# Reading a nanobody interface with a HigA antidote protein

The target is a HigA family addiction module antidote protein from Pseudomonadota, and the binder is a 123-residue nanobody. Every structure here is computed, and every binding outcome is a prediction from a modelled interface rather than a measurement.

Target sequence: MPKTSRSSTITEPGSASAGFGPAIHPGEILREDYLVPLRLTPYALAKRLRVPRTRIERLAAGRTSVTADTALRLARFFGTTPQFWMNMQASHDLAVAAAATKEELEAIRALEQAA

Starting nanobody: QLQLQESGPGLVKPSETLSLTCTVSGGSISRGFYFWGWIRQPPGKGLEWIGHIDYSGGTSYNPSLENRVTISVDTSKNQFSLKLSSVTAADTAVYYCARGLPLGGGRILFGYRGQGTLVTVSS

Folding the sequences together gives this model.
Amino acid sequence: MPKTSRSSTITEPGSASAGFGPAIHPGEILREDYLVPLRLTPYALAKRLRVPRTRIERLAAGRTSVTADTALRLARFFGTTPQFWMNMQASHDLAVAAAATKEELEAIRALEQAA
Amino acid sequence: QLQLQESGPGLVKPSETLSLTCTVSGGSISRGFYFWGWIRQPPGKGLEWIGHIDYSGGTSYNPSLENRVTISVDTSKNQFSLKLSSVTAADTAVYYCARGLPLGGGRILFGYRGQGTLVTVSS
Repeated sequence: MPKTSRSSTITEPGSASAGFGPAIHPGEILREDYLVPLRLTPYALAKRLRVPRTRIERLAAGRTSVTADTALRLARFFGTTPQFWMNMQASHDLAVAAAATKEELEAIRALEQAA
Repeated sequence: QLQLQESGPGLVKPSETLSLTCTVSGGSISRGFYFWGWIRQPPGKGLEWIGHIDYSGGTSYNPSLENRVTISVDTSKNQFSLKLSSVTAADTAVYYCARGLPLGGGRILFGYRGQGTLVTVSS
């Protein structure tokens, strides 16, 4: 059953799904919901993933996007799917872009409305 | 700061339904990617996962409890709930609500949990 610390509980099978609601940067999830509970530093994770330390530090700080390479390595290490990380990044990017361009997007009529 | 707080009756009679609510503050239950779960610890024993619910309403329950467990979410109140029917003295435990994300082998890492609430089933 659970192999993690007393502050964490590991459960039976569940699925990671694409998010809904407000934008959330994958770096926030990595930092708050994986690194903190597992007591891993970004440096220690970077060593485990065999990537430069700064890649993980910038990601965890929310300063850079998850790339496909990073998603594959995170998935391998944490046992998620790569899609879990990539979908989270895509949802974040869509939410940010949608907020920034809301009026312009509303001016585009859907195909059935464009006569 | 994310906070999870369990609430509900501390005493339940045998054969009745245990009902608990978790109120989430400092974060939205509607934020995607999260699983919202219930865990318990009977006196002198280890933690036991009860079940969880995802943002889409999909549930997963501990097979040993699944015929008695319902977990539901109320996004308008930022709450999720546990109902465990037909309780016996074996259901006496500290009950925790928790937030989690995927961890290898199809498991969920519940990295944040509430302080817990003791529920006693009348002997």

Numbering runs sequentially along each chain, not by an antibody scheme. The starting design sits on the target through two loops. In CDR1, R31 and Y34 lie against target I24, Y34 also meets target I29, and F33 rests on target N87 and M88.

In CDR3, L101, P102 and L109 cover a largely hydrophobic patch that includes target Y34, L38 and F84. R99 forms a salt bridge with target D33, Y112 hydrogen-bonds to target E32, and G104 makes a backbone hydrogen bond with target F78. Each candidate is compared with its parent, the best design so far, and mutations always name binder residues.

## 1. R31S and F33W

With R31S and F33W, affinity for the target is predicted to increase. Binder S31 touches target P22 instead of I24. In a shifted pose, tryptophan keeps the contacts with target N87 and M88, adds G19, F20, G21, I24 and F84, and hydrogen-bonds to the backbones of F20 and P22. Its larger ring and donor NH plausibly help, although the mutations are not separated here. Both are carried forward.

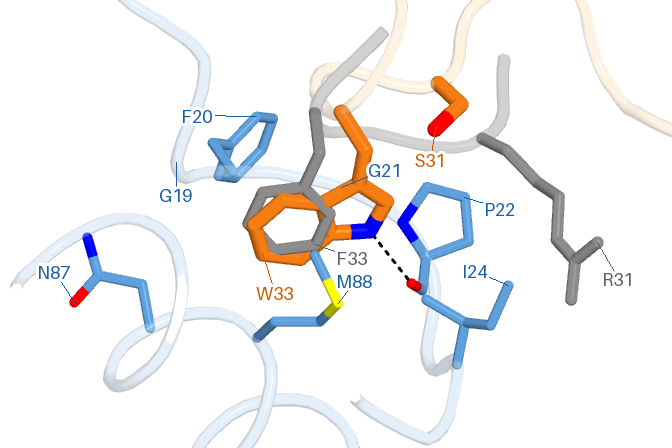
R31S and F33W near target G19 to P22, I24, N87 and M88, with old side chains gray, new ones orange and target residues blue. Here and below, any dashes link polar atoms that lie close in one sampled model; some don't hold up in repeat predictions, and the text doesn't count them.

## 2. W33F and G111Y

When it comes to W33F with G111Y, predicted binding gets far worse. Phenylalanine gives up the broad indole ring, while tyrosine adds bulk where glycine only grazes target P37. No reliable pose emerges to show how the loss divides between them, and the parent stays.

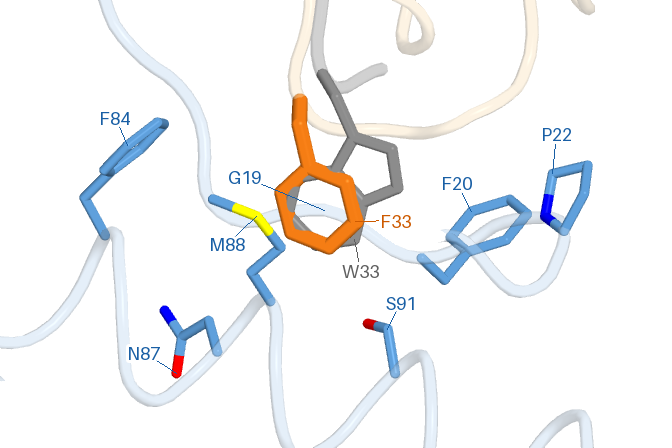
W33F near target G19, F20, P22, F84, N87, M88 and S91.

## 3. G106K

G106K is probably indistinguishable from the parent in modelled affinity. Glycine brushes target E12 and P13, and lysine merely brushes T11 and E12, forming no salt bridge. Binder G105 gains a backbone hydrogen bond to target G79, while contacts with target I24 and F20 lapse. These changes may cancel, and the mutation is not kept.

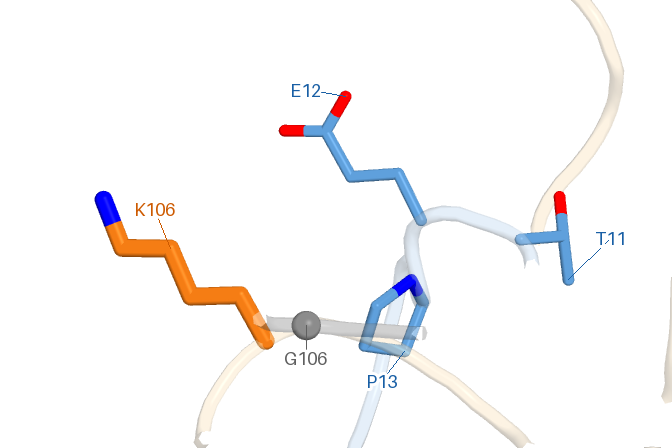
G106K beside target T11, E12 and P13.

## 4. L109Q

The L109Q variant is predicted to bind much less strongly than the parent. Leucine lies against target Y34 and L38, whereas the glutamine variant cannot be placed with confidence. A polar amide is probably a poor partner for these aromatic and aliphatic side chains, and leucine stays.

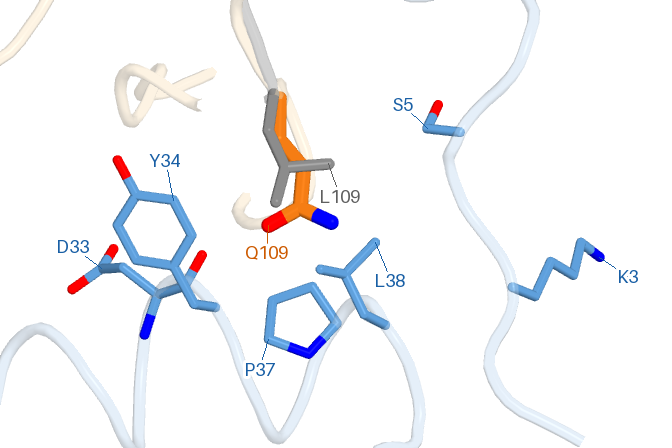
L109Q laid onto the parent's pose, near target D33, Y34, P37 and L38.

## 5. G111L

With G111L, affinity is expected to fall sharply. Glycine makes only glancing contact with target P37, and the variant has no dependable pose, so contacts do not explain the loss. The loop may need glycine's small size or backbone freedom. The parent stands.

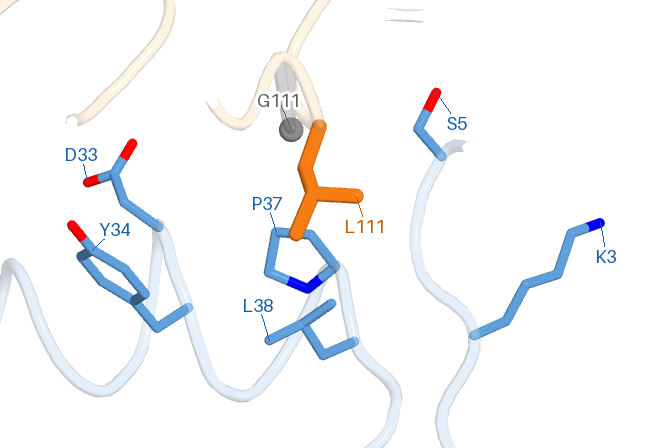
G111L laid onto the parent's pose, near target D33, Y34, P37 and L38.

## 6. L109K

As for L109K, modelled binding gets far worse, and the mutation is dropped. No convincing complex replaces the one in which leucine covers target Y34 and L38. Burying a charge there is likely costly, echoing the glutamine result.

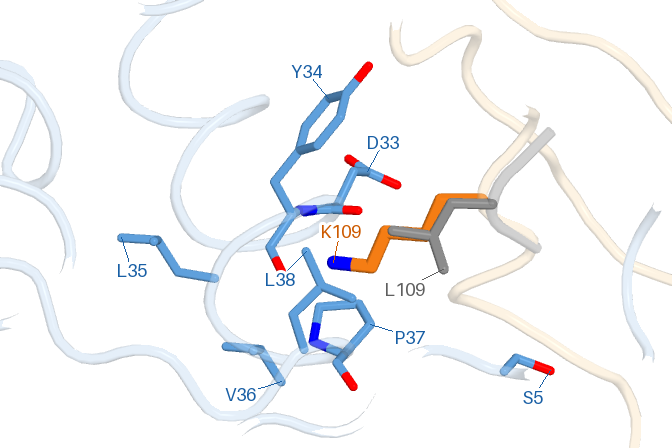
L109K laid onto the parent's pose, near target S5 and D33 to L38.

## 7. F110L and Y112F

The candidate with F110L and Y112F is predicted to bind more tightly than the parent. Where F110 skims target S8 and T9, leucine contacts T11 and makes a backbone hydrogen bond with T9. F112 still leans on target E32, but loses tyrosine's hydrogen bonds to it and the contact with D33. Binder W33 also loses touch with target I24. The hydrogen bonds to E32 therefore look dispensable, though neither mutation can take sole credit. Both are carried forward.

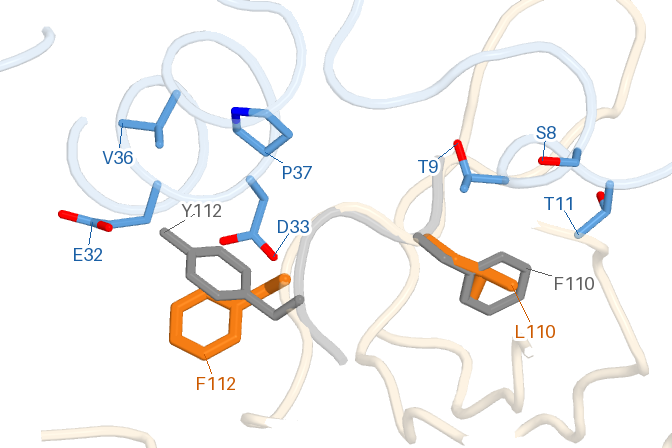
F110L and Y112F near target S8, T9, T11, E32 and D33.

## 8. W33F

The W33F variant is expected to bind much less strongly than the parent. Tryptophan spans target G19 to G21, N87 and M88 and hydrogen-bonds to the P22 backbone, while phenylalanine yields no trustworthy pose. This single mutation isolates the value of W33, probably its size, its ring NH or both. Tryptophan stays.

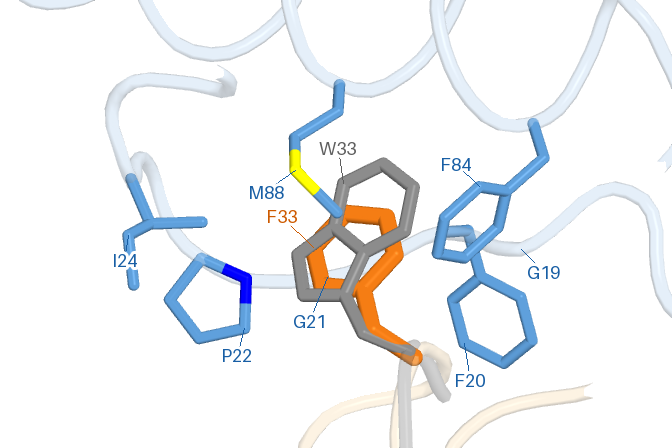
W33F laid onto the parent's pose, near target G19 to P22, I24, F84 and M88.

## 9. L101V

With L101V, affinity is predicted to increase. Valine keeps the contacts with target D33 and Y34 but no longer reaches I29 or F84. Meanwhile, binder W33 gains target I24 and I29, and binder Y55 leaves target F20. The shorter side chain may give the tryptophan room to settle, so judge a mutation by its neighbours too. V101 joins the parent.

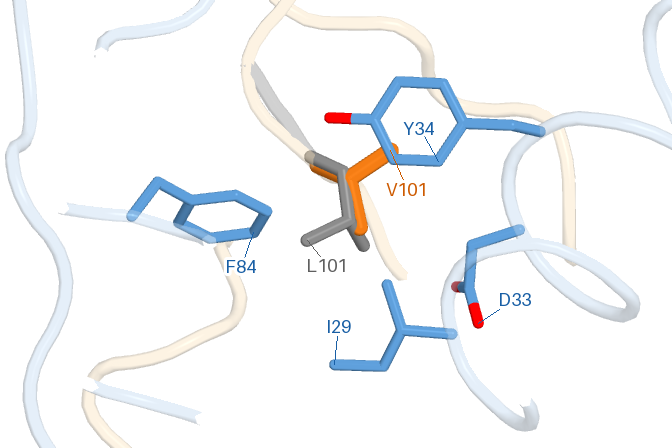
L101V among target I29, D33, Y34 and F84.

## 10. W33F

When W33F is made in this parent, predicted binding gets worse. In a different pose, phenylalanine retains target F84, N87, M88 and S91 but loses F20, I24, I29 and the hydrogen bond to P22. The smaller ring seems able to cover only part of the site, and it is not kept.

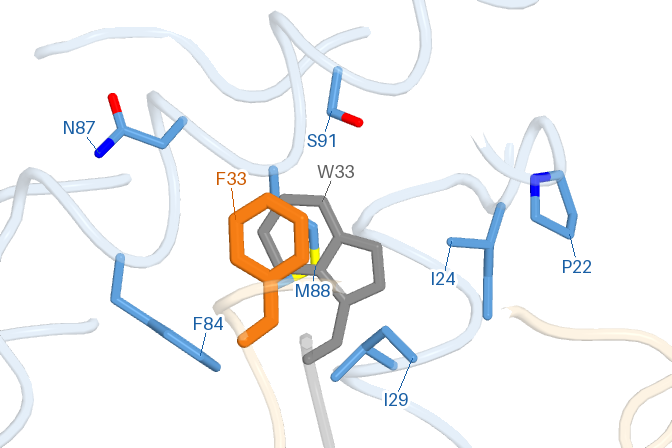
W33F near target P22, I24, I29, F84, N87, M88 and S91.

## 11. V101I and L103I

V101I with L103I is expected to bind far more loosely than the parent. The parent's valine meets target D33 and Y34, and its leucine meets F78, but the variant finds no reliable placement. Both replacements are hydrophobic, which suggests a problem of shape at one or both positions. Neither is kept.

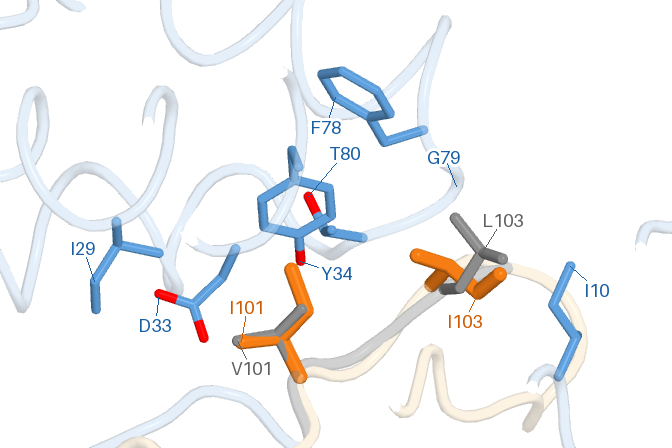
V101I and L103I laid onto the parent's pose, near target I29, D33, Y34 and F78.

## 12. G32P and V101N

The variant with G32P and V101N is predicted to bind much less strongly than the parent. The pose changes, and proline loses glycine's light touch on target F20 and G21. Asparagine still meets target D33 and Y34, but brings a polar group to a place valine fills with hydrocarbon. That mismatch or a constrained CDR1 could be responsible, and both mutations are dropped.

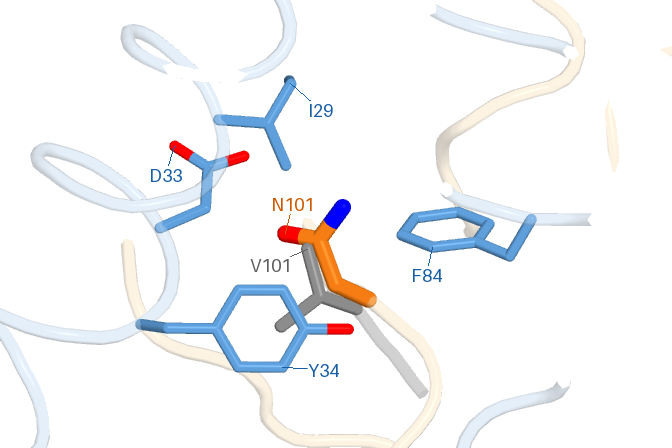
V101N near target I29, D33, Y34 and F84, with the parent laid onto the new pose.

## 13. L103W

With L103W, affinity is expected to stay about the same. Tryptophan keeps target F78 and adds I10 and L38, while binder R107 picks up target E12. The extra contacts bring no clear predicted gain, for reasons the structure does not reveal. The parent keeps leucine.

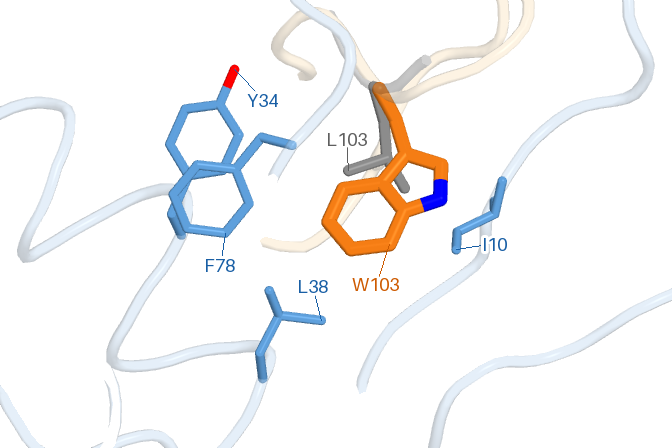
L103W near target I10, Y34, L38 and F78.

## 14. G104H and L109Y

For G104H with L109Y, computed binding gets far worse. Histidine preserves the backbone hydrogen bond to target F78, but tyrosine sits on target P37 and L38 instead of Y34 and L38. As the pose shifts, binder L103 reaches target Y34, and binder W33 trades target S91 for P13. Added bulk at either mutated position may disturb the fit, and neither change is kept.

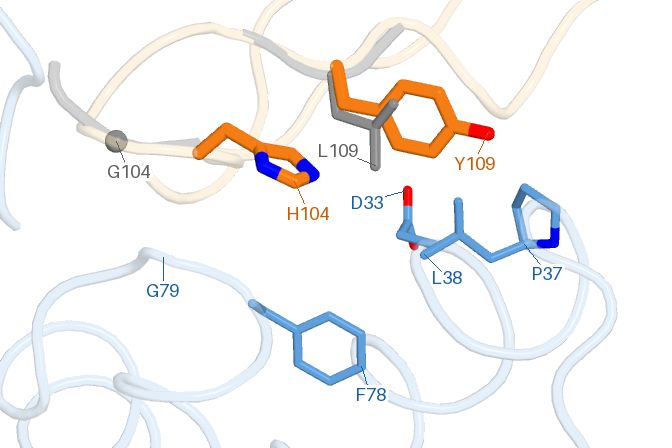
G104H and L109Y near target D33, P37, L38, F78 and G79, with the parent laid onto the new pose.

## 15. L110F

L110F is predicted to bind more tightly than the parent. By this stage leucine has no steady partner on the target, and phenylalanine only grazes target S5 in a shifted pose, so contacts do not explain the gain. The starting residue returns and is carried forward. This hints that Y112F drives the gain in candidate 7, although the background has since changed.

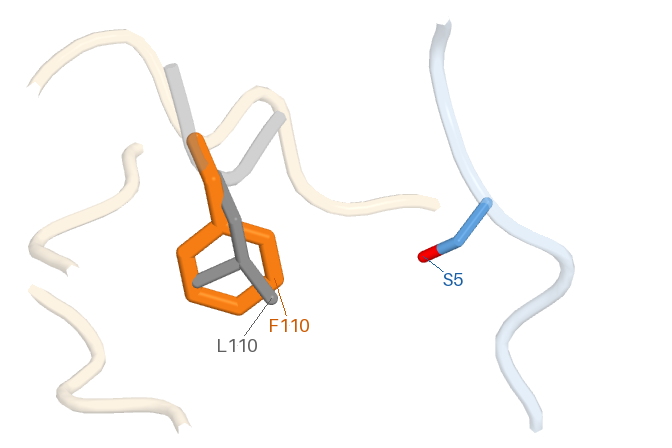
L110F near target S5, with the parent laid onto the new pose.

## 16. Y55A

The Y55A variant is expected to bind about as strongly as the parent. This CDR2 tyrosine touches target S15 and hydrogen-bonds to its backbone. Alanine loses both interactions and the pose shifts, suggesting that this loop contact contributes little. The parent keeps tyrosine.

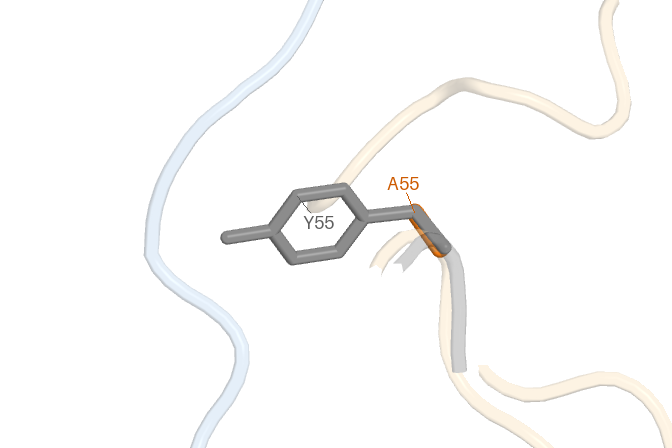
Y55A, with the parent laid onto the new pose and no target residue close enough to draw.

## 17. G111Y

With G111Y alone, affinity is predicted to decrease. Tyrosine extends glycine's slight contact with target P37 into packing against S8, V36 and P37, and binder R113 gains a salt bridge to target D33. However, the pose shifts and binder F112 loses target E32 and D33. As with leucine here, a bulky side chain may unsettle the loop. Glycine stays.

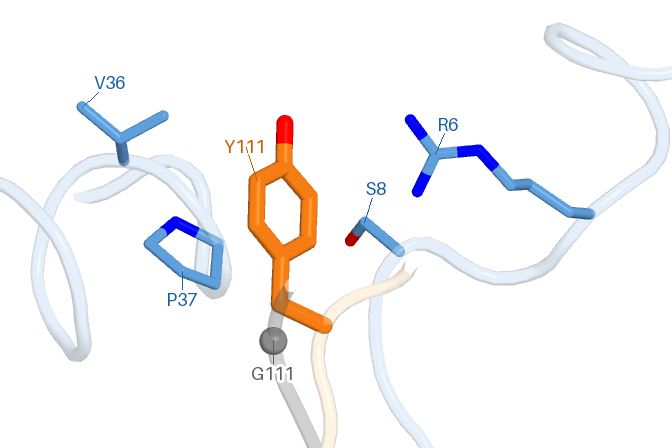
G111Y near target R6, S8, V36 and P37, with the parent laid onto the new pose.

## 18. W33L and L109R

When it comes to W33L with L109R, predicted binding gets far worse, and no credible pose remains. Leucine removes the ring that covers target I24, I29, F84, N87 and M88, while arginine brings charge to the position facing target Y34 and L38. Either could account for the loss, and neither is kept.

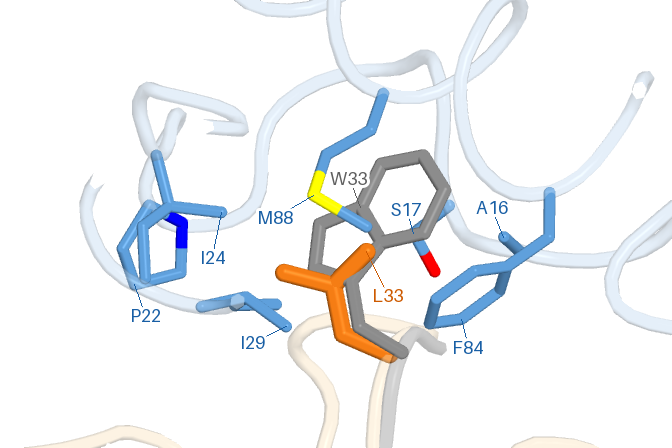
W33L laid onto the parent's pose, near target P22, I24, I29, F84 and M88.

## What the target wants

The best design is candidate 15, which is predicted to bind far better than the start and differs from it by R31S, F33W, L101V and Y112F.

Final nanobody: QLQLQESGPGLVKPSETLSLTCTVSGGSISSGWYFWGWIRQPPGKGLEWIGHIDYSGGTSYNPSLENRVTISVDTSKNQFSLKLSSVTAADTAVYYCARGVPLGGGRILFGFRGQGTLVTVSS

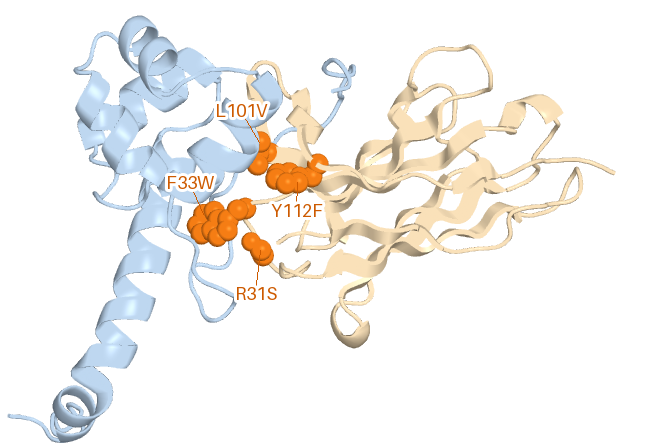
The final complex, with the target pale blue, the binder pale orange and side chains that differ from the start shown as orange spheres.

The predictions favor a mostly hydrophobic interface, confidently modelled in this design. It rests on tryptophan at binder position 33, against target I24, I29, F84, N87 and M88, and leucine at 109, against target Y34 and L38. Compact valine suits position 101, beside target D33 and Y34. Position 103 accepts leucine or tryptophan against target F78, and phenylalanine serves at 110 and 112.

The R99 salt bridge to target D33 and the backbone hydrogen bonds from P102 to target Y34 and from G104 to target F78 appear in both the starting and final designs, though none is tested alone. Binder positions 55 and 106 tolerate the substitutions tried.

The predictions disfavor shrinking W33, placing a polar or charged side chain at 109, and replacing G111 with a bulky residue. They favor preserving the fit of the main hydrophobic side chains over adding contacts around them.